# A minibinder for a Curtobacterium glycosyl transferase family 28 protein

The target is the glycosyl transferase family 28 C-terminal domain-containing protein from Curtobacterium.

Target sequence: MRILVSVGTHEQPFERLLDAVAATIDQRPQDEWIVQFGVGSWHVRTDRVTAADYLDADAMRDALEWSDLLVSQSSPGNVFGALAAGTWPLVLGRSHAAGEHVDDHQIRFARALQELGYATDVGSPDHLAELVAAESSSAPLDRAERTRTAARRARDNERAFRSDVWRVLRDRS

Starting binder: MKWYQIGRNIYFAGPEGNEEAQKEAEEEAKEFLKELVKEIDPDKDFDDDDEDDKELLEELLELLKKSFKKEFQ

A model of the two together, with the target as the first chain:
């Protein structure tokens, strides 16, 4: 599989995710990876791994289109950008106790994303390898359909919101 | 915690009790809303001192907050 990893551009490193990714790469010699590691530490050097501290908007778009899976912090931009590109998101929320964010809102968001059908909540970094293996073992068409369904629902929500905004503007004119 | 969906993105207002994070998230949401209104009505320019523009942005912000109704069960 082709896997994009993104920890975002936060000033705090996301070492728990990066360590789990490194372990998963070691267990999965058949996969190809793009790893955006931000301010974190990244030391894996193999032909299967392309790594950068950040990706600009064009590089991120190209990486999402290339990928089968996104492994990411639970951020709205990454999740819904992945779904629109046909890429299924596996998300891990940044933890306040681990010094990764000012609060735990990403953990609650990851849970909500899974409940609503927009992502798989990794929950714990120890689960990442098995979740990637599960996606590799499932029928690719099942993941593609799940991703298209989520993307369509997100697009319909966007269209409904834009319609509501248009109505407000019309009514005030 | 509150969620806002703007297009394909959902924004957080931050945790309750953290006024600075919530204020920052609301300002980011307002900047997005201005851009969205510009797409719909290219002649609209927001004036920070105009009370009608302030009311419009607050109304759109409330609409945004309502568009994301799901919470973790």
């Amino acid at each position: 599989m082709r896997i994009l990893v993104s920890v975002g551009t936060h000033e705090q490193p996301f070492e728990r995710l990066l360590d789990a990714v490194a372990a998963t790469i070691d267990q999965r010699p058949q996969d190809e990876w793009i790893v955006q590691f931000g301010v974190g530490s990244w030391h894996v050097r193999t032909d299967r791994v392309t790594a950068a501290d950040y990706l600009d908007a064009d590089a991120m778009r190209d990486a999402l289109e290339w990928s089968d899976l996104l492994v990411s912090q639970s951020s709205p931009g990454n999740v819904f950008g992945a779904l629109a590109a046909g890429t299924w998101p596996l998300v891990l929320g940044r933890s306040h106790a681990a010094g990764e964010h000012v609060d735990d809102h990403q953990i609650r968001f990851a849970r909500a994303l899974q409940e609503l059908g927009y992502a798989t909540d990794v929950g714990s970094p120890d689960h990442l390898a098995e979740l990637v293996a599960a996606e590799s073992s499932s029928a690719p068409l099942d993941r593609a359909e799940r991703t298209r369904t989520a993307a369509r629902r997100a697009r319909d929500n966007e269209r409904a919101f834009r319609s509501d905004v248009w109505r407000v503007l019309r009514d005030r004119s | 915690m509150k969620w806002y969906q703007i297009g394909r993105n959902i924004y957080f207002a931050g945790p309750e009790g953290n006024e600075e994070a919530q204020k920052e998230a609301e300002e980011e949401a307002k900047e997005f809303l201005k851009e969205l209104v510009k797409e719909i009505d290219p002649d609209k320019d927001f004036d920070d001192d105009d009370e009608d523009d302030k009311e419009l942005l607050e109304e759109l912000l409330e609409l945004l907050k309502k568009s994301f109704k799901k919470e973790f069960q």

All complexes described here are computed models, and the binding outcomes are predicted from them rather than measured.

1. The starting binder, the first reference, receives two swaps: Asn9 to His and Leu60 to Pro. Asn9 grazes target Pro76 and Phe80, while Leu60, in helix 3, rests on target Val165 and Val168. The pair is predicted to weaken binding greatly. No reliable pose emerges. Proline probably disrupts the helix, although neither swap is tested alone.

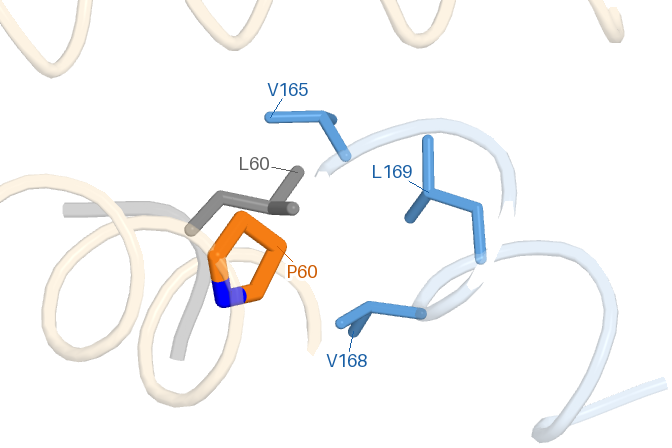
Leu60 to Pro, with the old side chain gray, the new one orange, and target Val165, Val168 and Leu169 blue. The close-ups each come from a single predicted structure, whose polar contacts are dashed; only those that persist from model to model count as bonds in the text.

2. Trp3 to Tyr changes a helix 1 residue lying against target Phe109. In the model, this swap seems inconsequential for binding, and the reference stands. The binder shifts, and tyrosine only brushes Phe109, suggesting that this contact contributes little here.

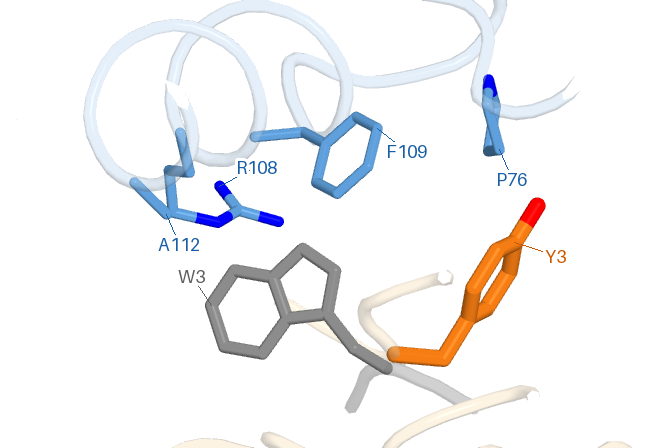
Trp3 to Tyr, with target Pro76, Arg108, Phe109 and Ala112.

3. Leu36 to Ile alters a helix 2 contact with target Phe161, Arg162 and Val165. The predicted verdict is an equivalent binder, so leucine stays. Isoleucine keeps the latter two contacts, and in a shifted pose binder Tyr4 replaces Trp3 against target Phe109. Gains and losses may cancel.

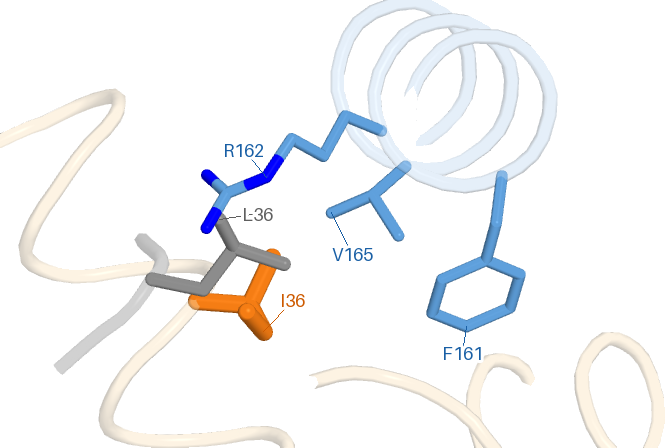
Leu36 to Ile, with target Phe161, Arg162 and Val165.

4. Gln5 to Asp replaces a helix 1 residue that just reaches target Ala154 and Asn157. With this swap present, the binder's hold is expected to tighten greatly, and the design becomes the reference. Asp5 settles against target Pro76 in a new pose, while binder Trp3 leaves target Phe109 for Asn157, Glu158 and Phe161. The benefit may owe more to this repositioning than to the aspartate's own contact.

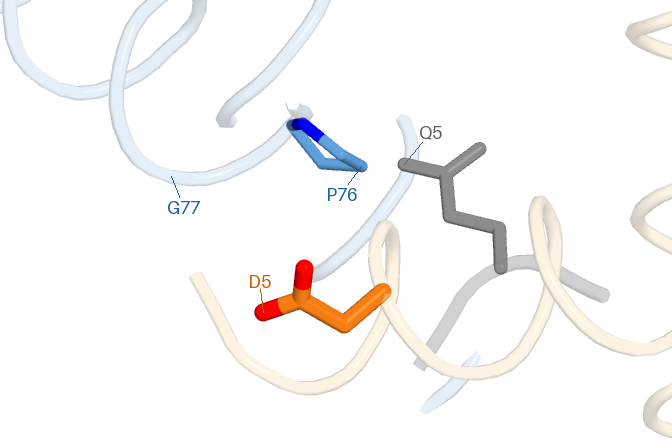
Gln5 to Asp near target Pro76 and Gly77, with the old binder overlaid on the new pose.

5. Trp3 to Tyr returns, with tryptophan now against target Asn157, Glu158 and Phe161. The binder bearing it is predicted to stick better than the reference, and takes its place. Tyrosine keeps those contacts and adds a hydrogen bond to Asn157, while binder Tyr4 bonds to the backbone of target Ala154. The swap probably helps now because its surroundings offer a polar partner beside a surface for the ring.

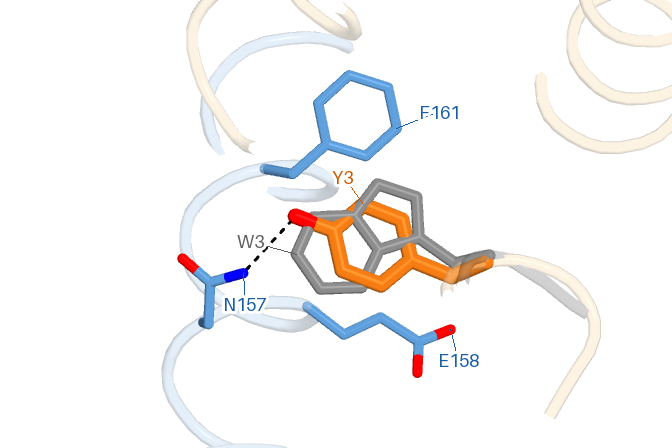
Trp3 to Tyr, with target Asn157, Glu158 and Phe161.

6. Tyr3 to Glu removes that ring from target Asn157, Glu158 and Phe161. It leaves the computed hold far looser and is dropped. Glutamate finds no lasting contact, the pose moves, and binder Met1 and Tyr4 lose target Phe80. The site probably needs an aromatic face, and target Glu158 may repel another acid.

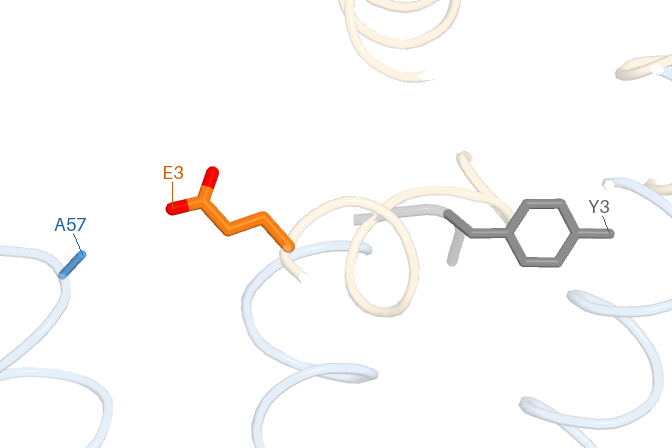
Tyr3 to Glu with target Ala57, the old binder overlaid on the new pose.

7. Arg8 to Asn shortens a helix 1 side chain that lies on target Pro76, His105 and Phe109. The swap greatly weakens predicted binding and is discarded. The binder shifts, Asn8 merely skims target Glu158, and binder Tyr3 loses its bond to target Asn157. A short amide probably replaces arginine's hydrocarbon stem poorly on this largely nonpolar patch.

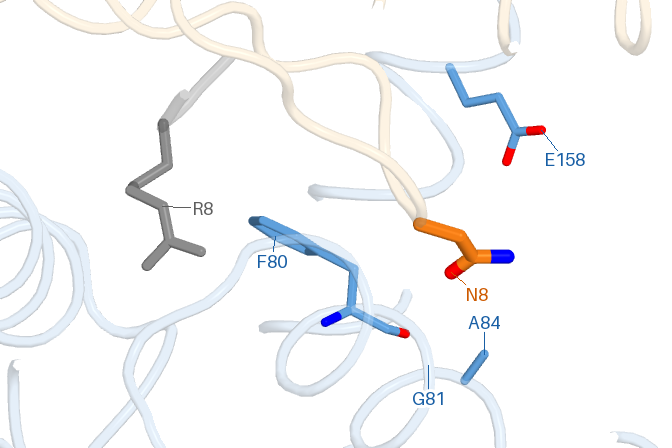
Arg8 to Asn with target Phe80, Gly81, Ala84 and Glu158, the old binder overlaid on the new pose.

8. Val37 to Tyr, in helix 2, accompanies Leu56 to Asn, in helix 3. Both old residues touch target Leu169, and Leu56 also meets target Arg172. In the model, the pair appears highly unfavorable to binding, and neither is kept. Tyr37 still touches Leu169, whereas Asn56 leaves it and hydrogen-bonds to Arg172. Lost hydrophobic cover is a plausible cause, but the bulk of tyrosine could also matter.

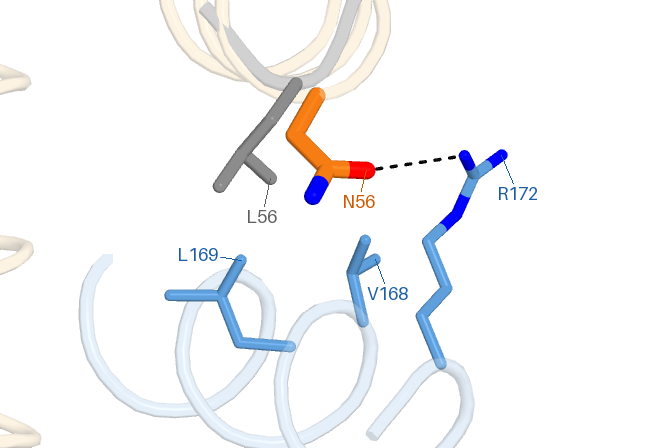
Leu56 to Asn, with target Val168, Leu169 and Arg172.

9. Leu33 to Ile reshapes a helix 2 residue touching target Phe161. The computed verdict is a comparable binder, and the reference remains. Isoleucine makes no consistent target contact, so this one seems dispensable, perhaps because other binder residues also cover Phe161.

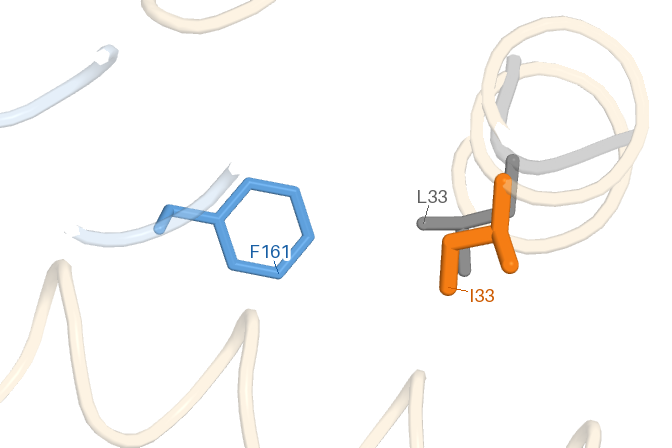
Leu33 to Ile, with target Phe161.

10. Leu36 to Arg puts a charge where leucine meets target Phe161, Arg162 and Val165. With arginine present, the hold is expected to loosen sharply, so leucine stays. Arg36 has no stable target partner, and in the altered pose binder Tyr3 leaves Phe161. Since isoleucine is tolerated, the likely problem is a positive charge on a hydrophobic surface beside Arg162.

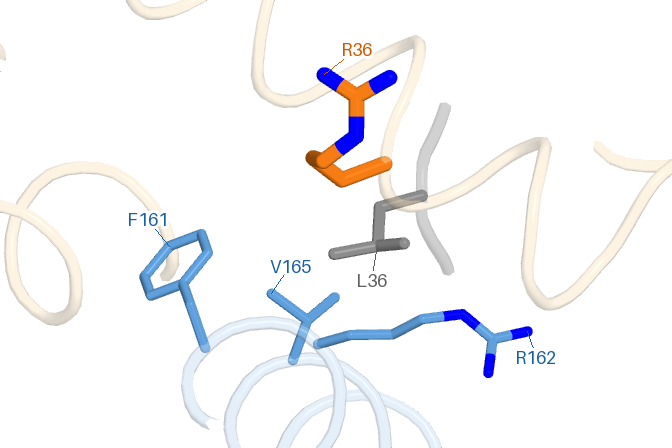
Leu36 to Arg, with target Phe161, Arg162 and Val165.

11. Glu71 to Met replaces a helix 3 residue that forms a salt bridge with target Arg153, hydrogen-bonds to target Tyr118 and touches target Asn157. This binder is predicted to stick less well than the reference and is set aside. Methionine lies against target Phe80, Tyr118 and Asn157, but that packing apparently cannot repay the lost polar bonds.

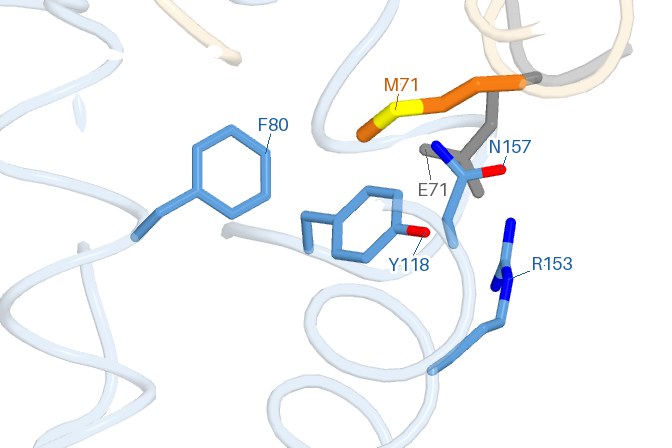
Glu71 to Met, with target Phe80, Tyr118, Arg153 and Asn157.

12. Gly14 to Ala adds a methyl group to a loop residue with backbone hydrogen bonds to target Asp103 and Arg108. It leaves the modeled hold much looser, and glycine is retained. The pose changes, and Ala14 has no persistent target contact. The loop may need a backbone shape or close approach that glycine allows.

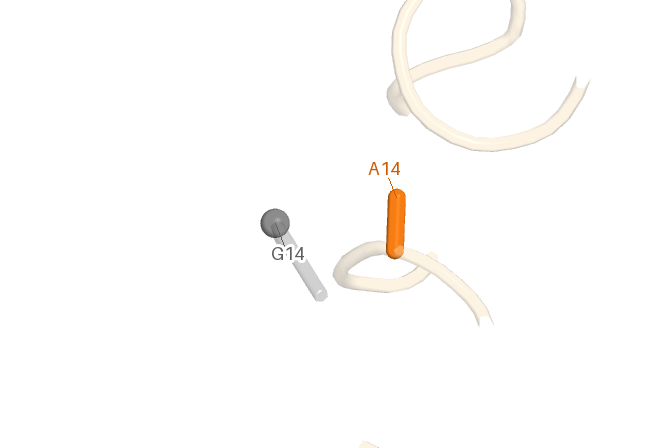
Gly14 to Ala, with the old binder overlaid on the new pose and no target residue near enough to draw.

13. Arg8 to Thr revisits the contact with target Pro76, His105 and Phe109. The swap has essentially no effect on predicted binding and is not adopted. Threonine keeps Pro76 and Phe109, plausibly through the methyl group that asparagine lacks. Binder Glu16 gains a salt bridge to target Arg108, while binder Tyr3 loses its bond to target Asn157.

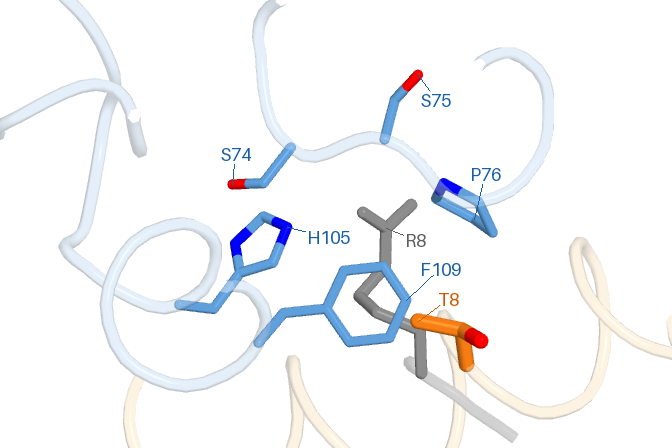
Arg8 to Thr, with target Ser74, Ser75, Pro76, His105 and Phe109.

14. Glu59 to Asp shortens a helix 3 residue that touches target Val168 and pairs with target Arg172. Placed in the reference, it seems immaterial to computed binding and is not carried forward. Aspartate keeps the salt bridge but loses Val168, suggesting some freedom in side-chain length.

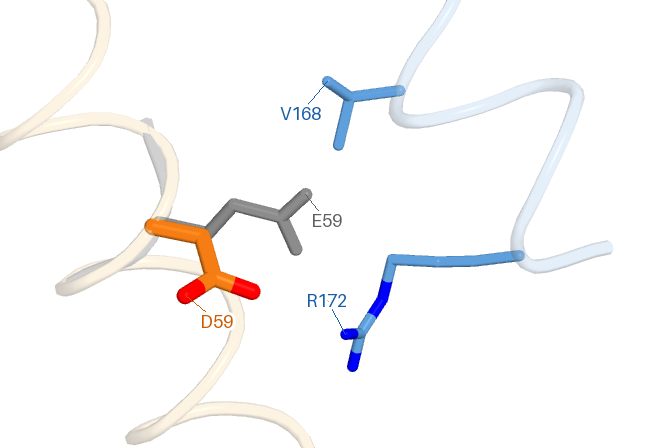
Glu59 to Asp, with target Val168 and Arg172.

15. Arg8 to Val comes with Glu59 to Gln. Arg8 lies on target Pro76, His105 and Phe109, and Glu59 meets target Val168 and Arg172. The predicted verdict is an improved binder, which becomes the reference. Val8 covers Pro76 and Phe109, while Gln59 keeps Val168 and exchanges the Arg172 salt bridge for a hydrogen bond. Binder Asp5 bonds to the backbone of target Gly77 and binder Glu16 pairs with target Arg108, though binder Tyr3 loses its hydrogen bond. Valine, shaped like threonine but wholly nonpolar, may suit its patch better, but the credit cannot be divided between the swaps.

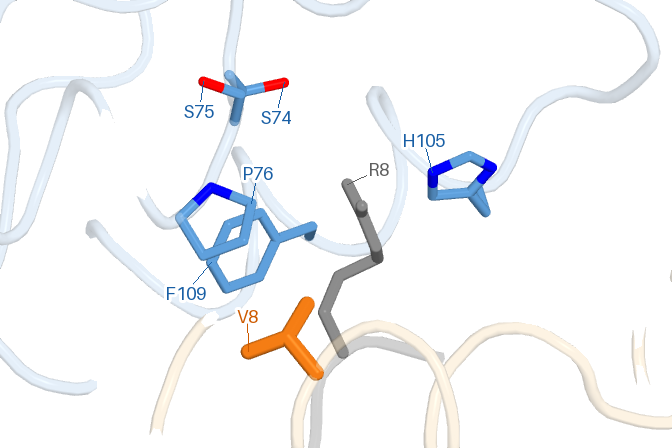
Arg8 to Val, with target Ser74, Ser75, Pro76, His105 and Phe109.

16. Phe12 to Tyr adds a hydroxyl to a helix 1 residue that rests on target Arg108 and Phe109 and makes a backbone hydrogen bond to Arg108. With tyrosine present, the hold is expected to loosen, and the reference stands. Tyr12 keeps both neighbors and reaches target His105, but the backbone bond and the salt bridge from binder Glu16 disappear. Accommodating the hydroxyl may disturb the geometry around Arg108.

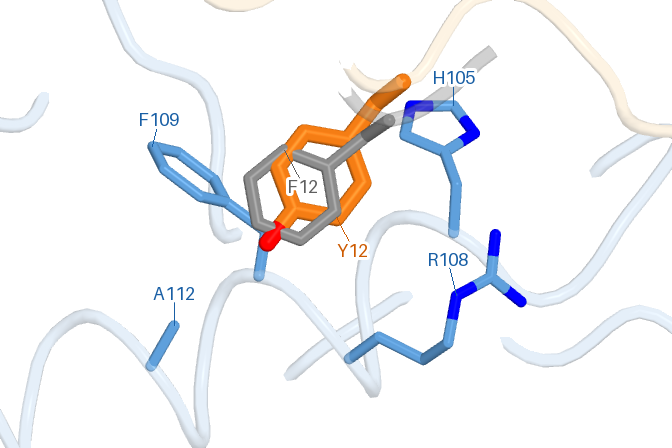
Phe12 to Tyr, with target His105, Arg108, Phe109 and Ala112.

Design 15 is the best overall, with far better predicted binding than the starting binder and a confidently modeled interface. It carries Trp3 to Tyr, Gln5 to Asp, Arg8 to Val and Glu59 to Gln.

Final binder: MKYYDIGVNIYFAGPEGNEEAQKEAEEEAKEFLKELVKEIDPDKDFDDDDEDDKELLEQLLELLKKSFKKEFQ

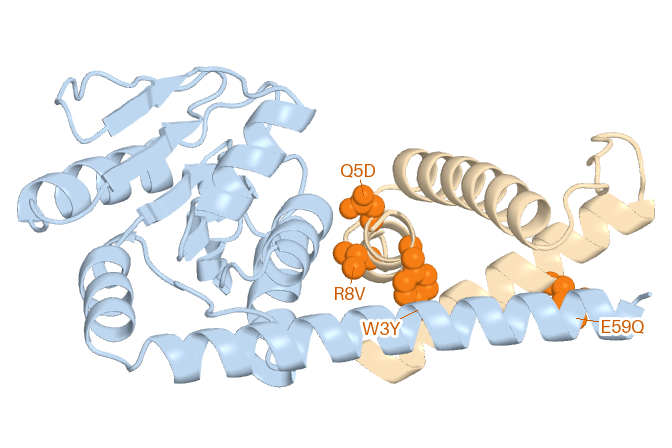
The final complex, with the target pale blue, the binder pale orange and the side chains that differ from the start as orange spheres.

The predictions favor a hydrophobic face on binder helices 2 and 3, including Leu36, Val37, Ile40, Leu56, Leu60 and Leu63, against target Phe161, Val165, Val168 and Leu169. Polar partners complete it: an acid at binder position 71 near target Tyr118, and an acid or amide at position 59 for target Arg172.

On binder helix 1, they favor Asp5 beside target Gly77 and, with it in place, Tyr3 against target Asn157, Glu158 and Phe161. Binder position 8 needs some nonpolar surface for target Pro76 and Phe109, and binder Phe12 and Gly14 are best retained. The models argue against glutamate at 3, asparagine at 8, arginine at 36 and methionine at 71. Proline at 60 and asparagine at 56 are also suspect, though each is seen only alongside another swap.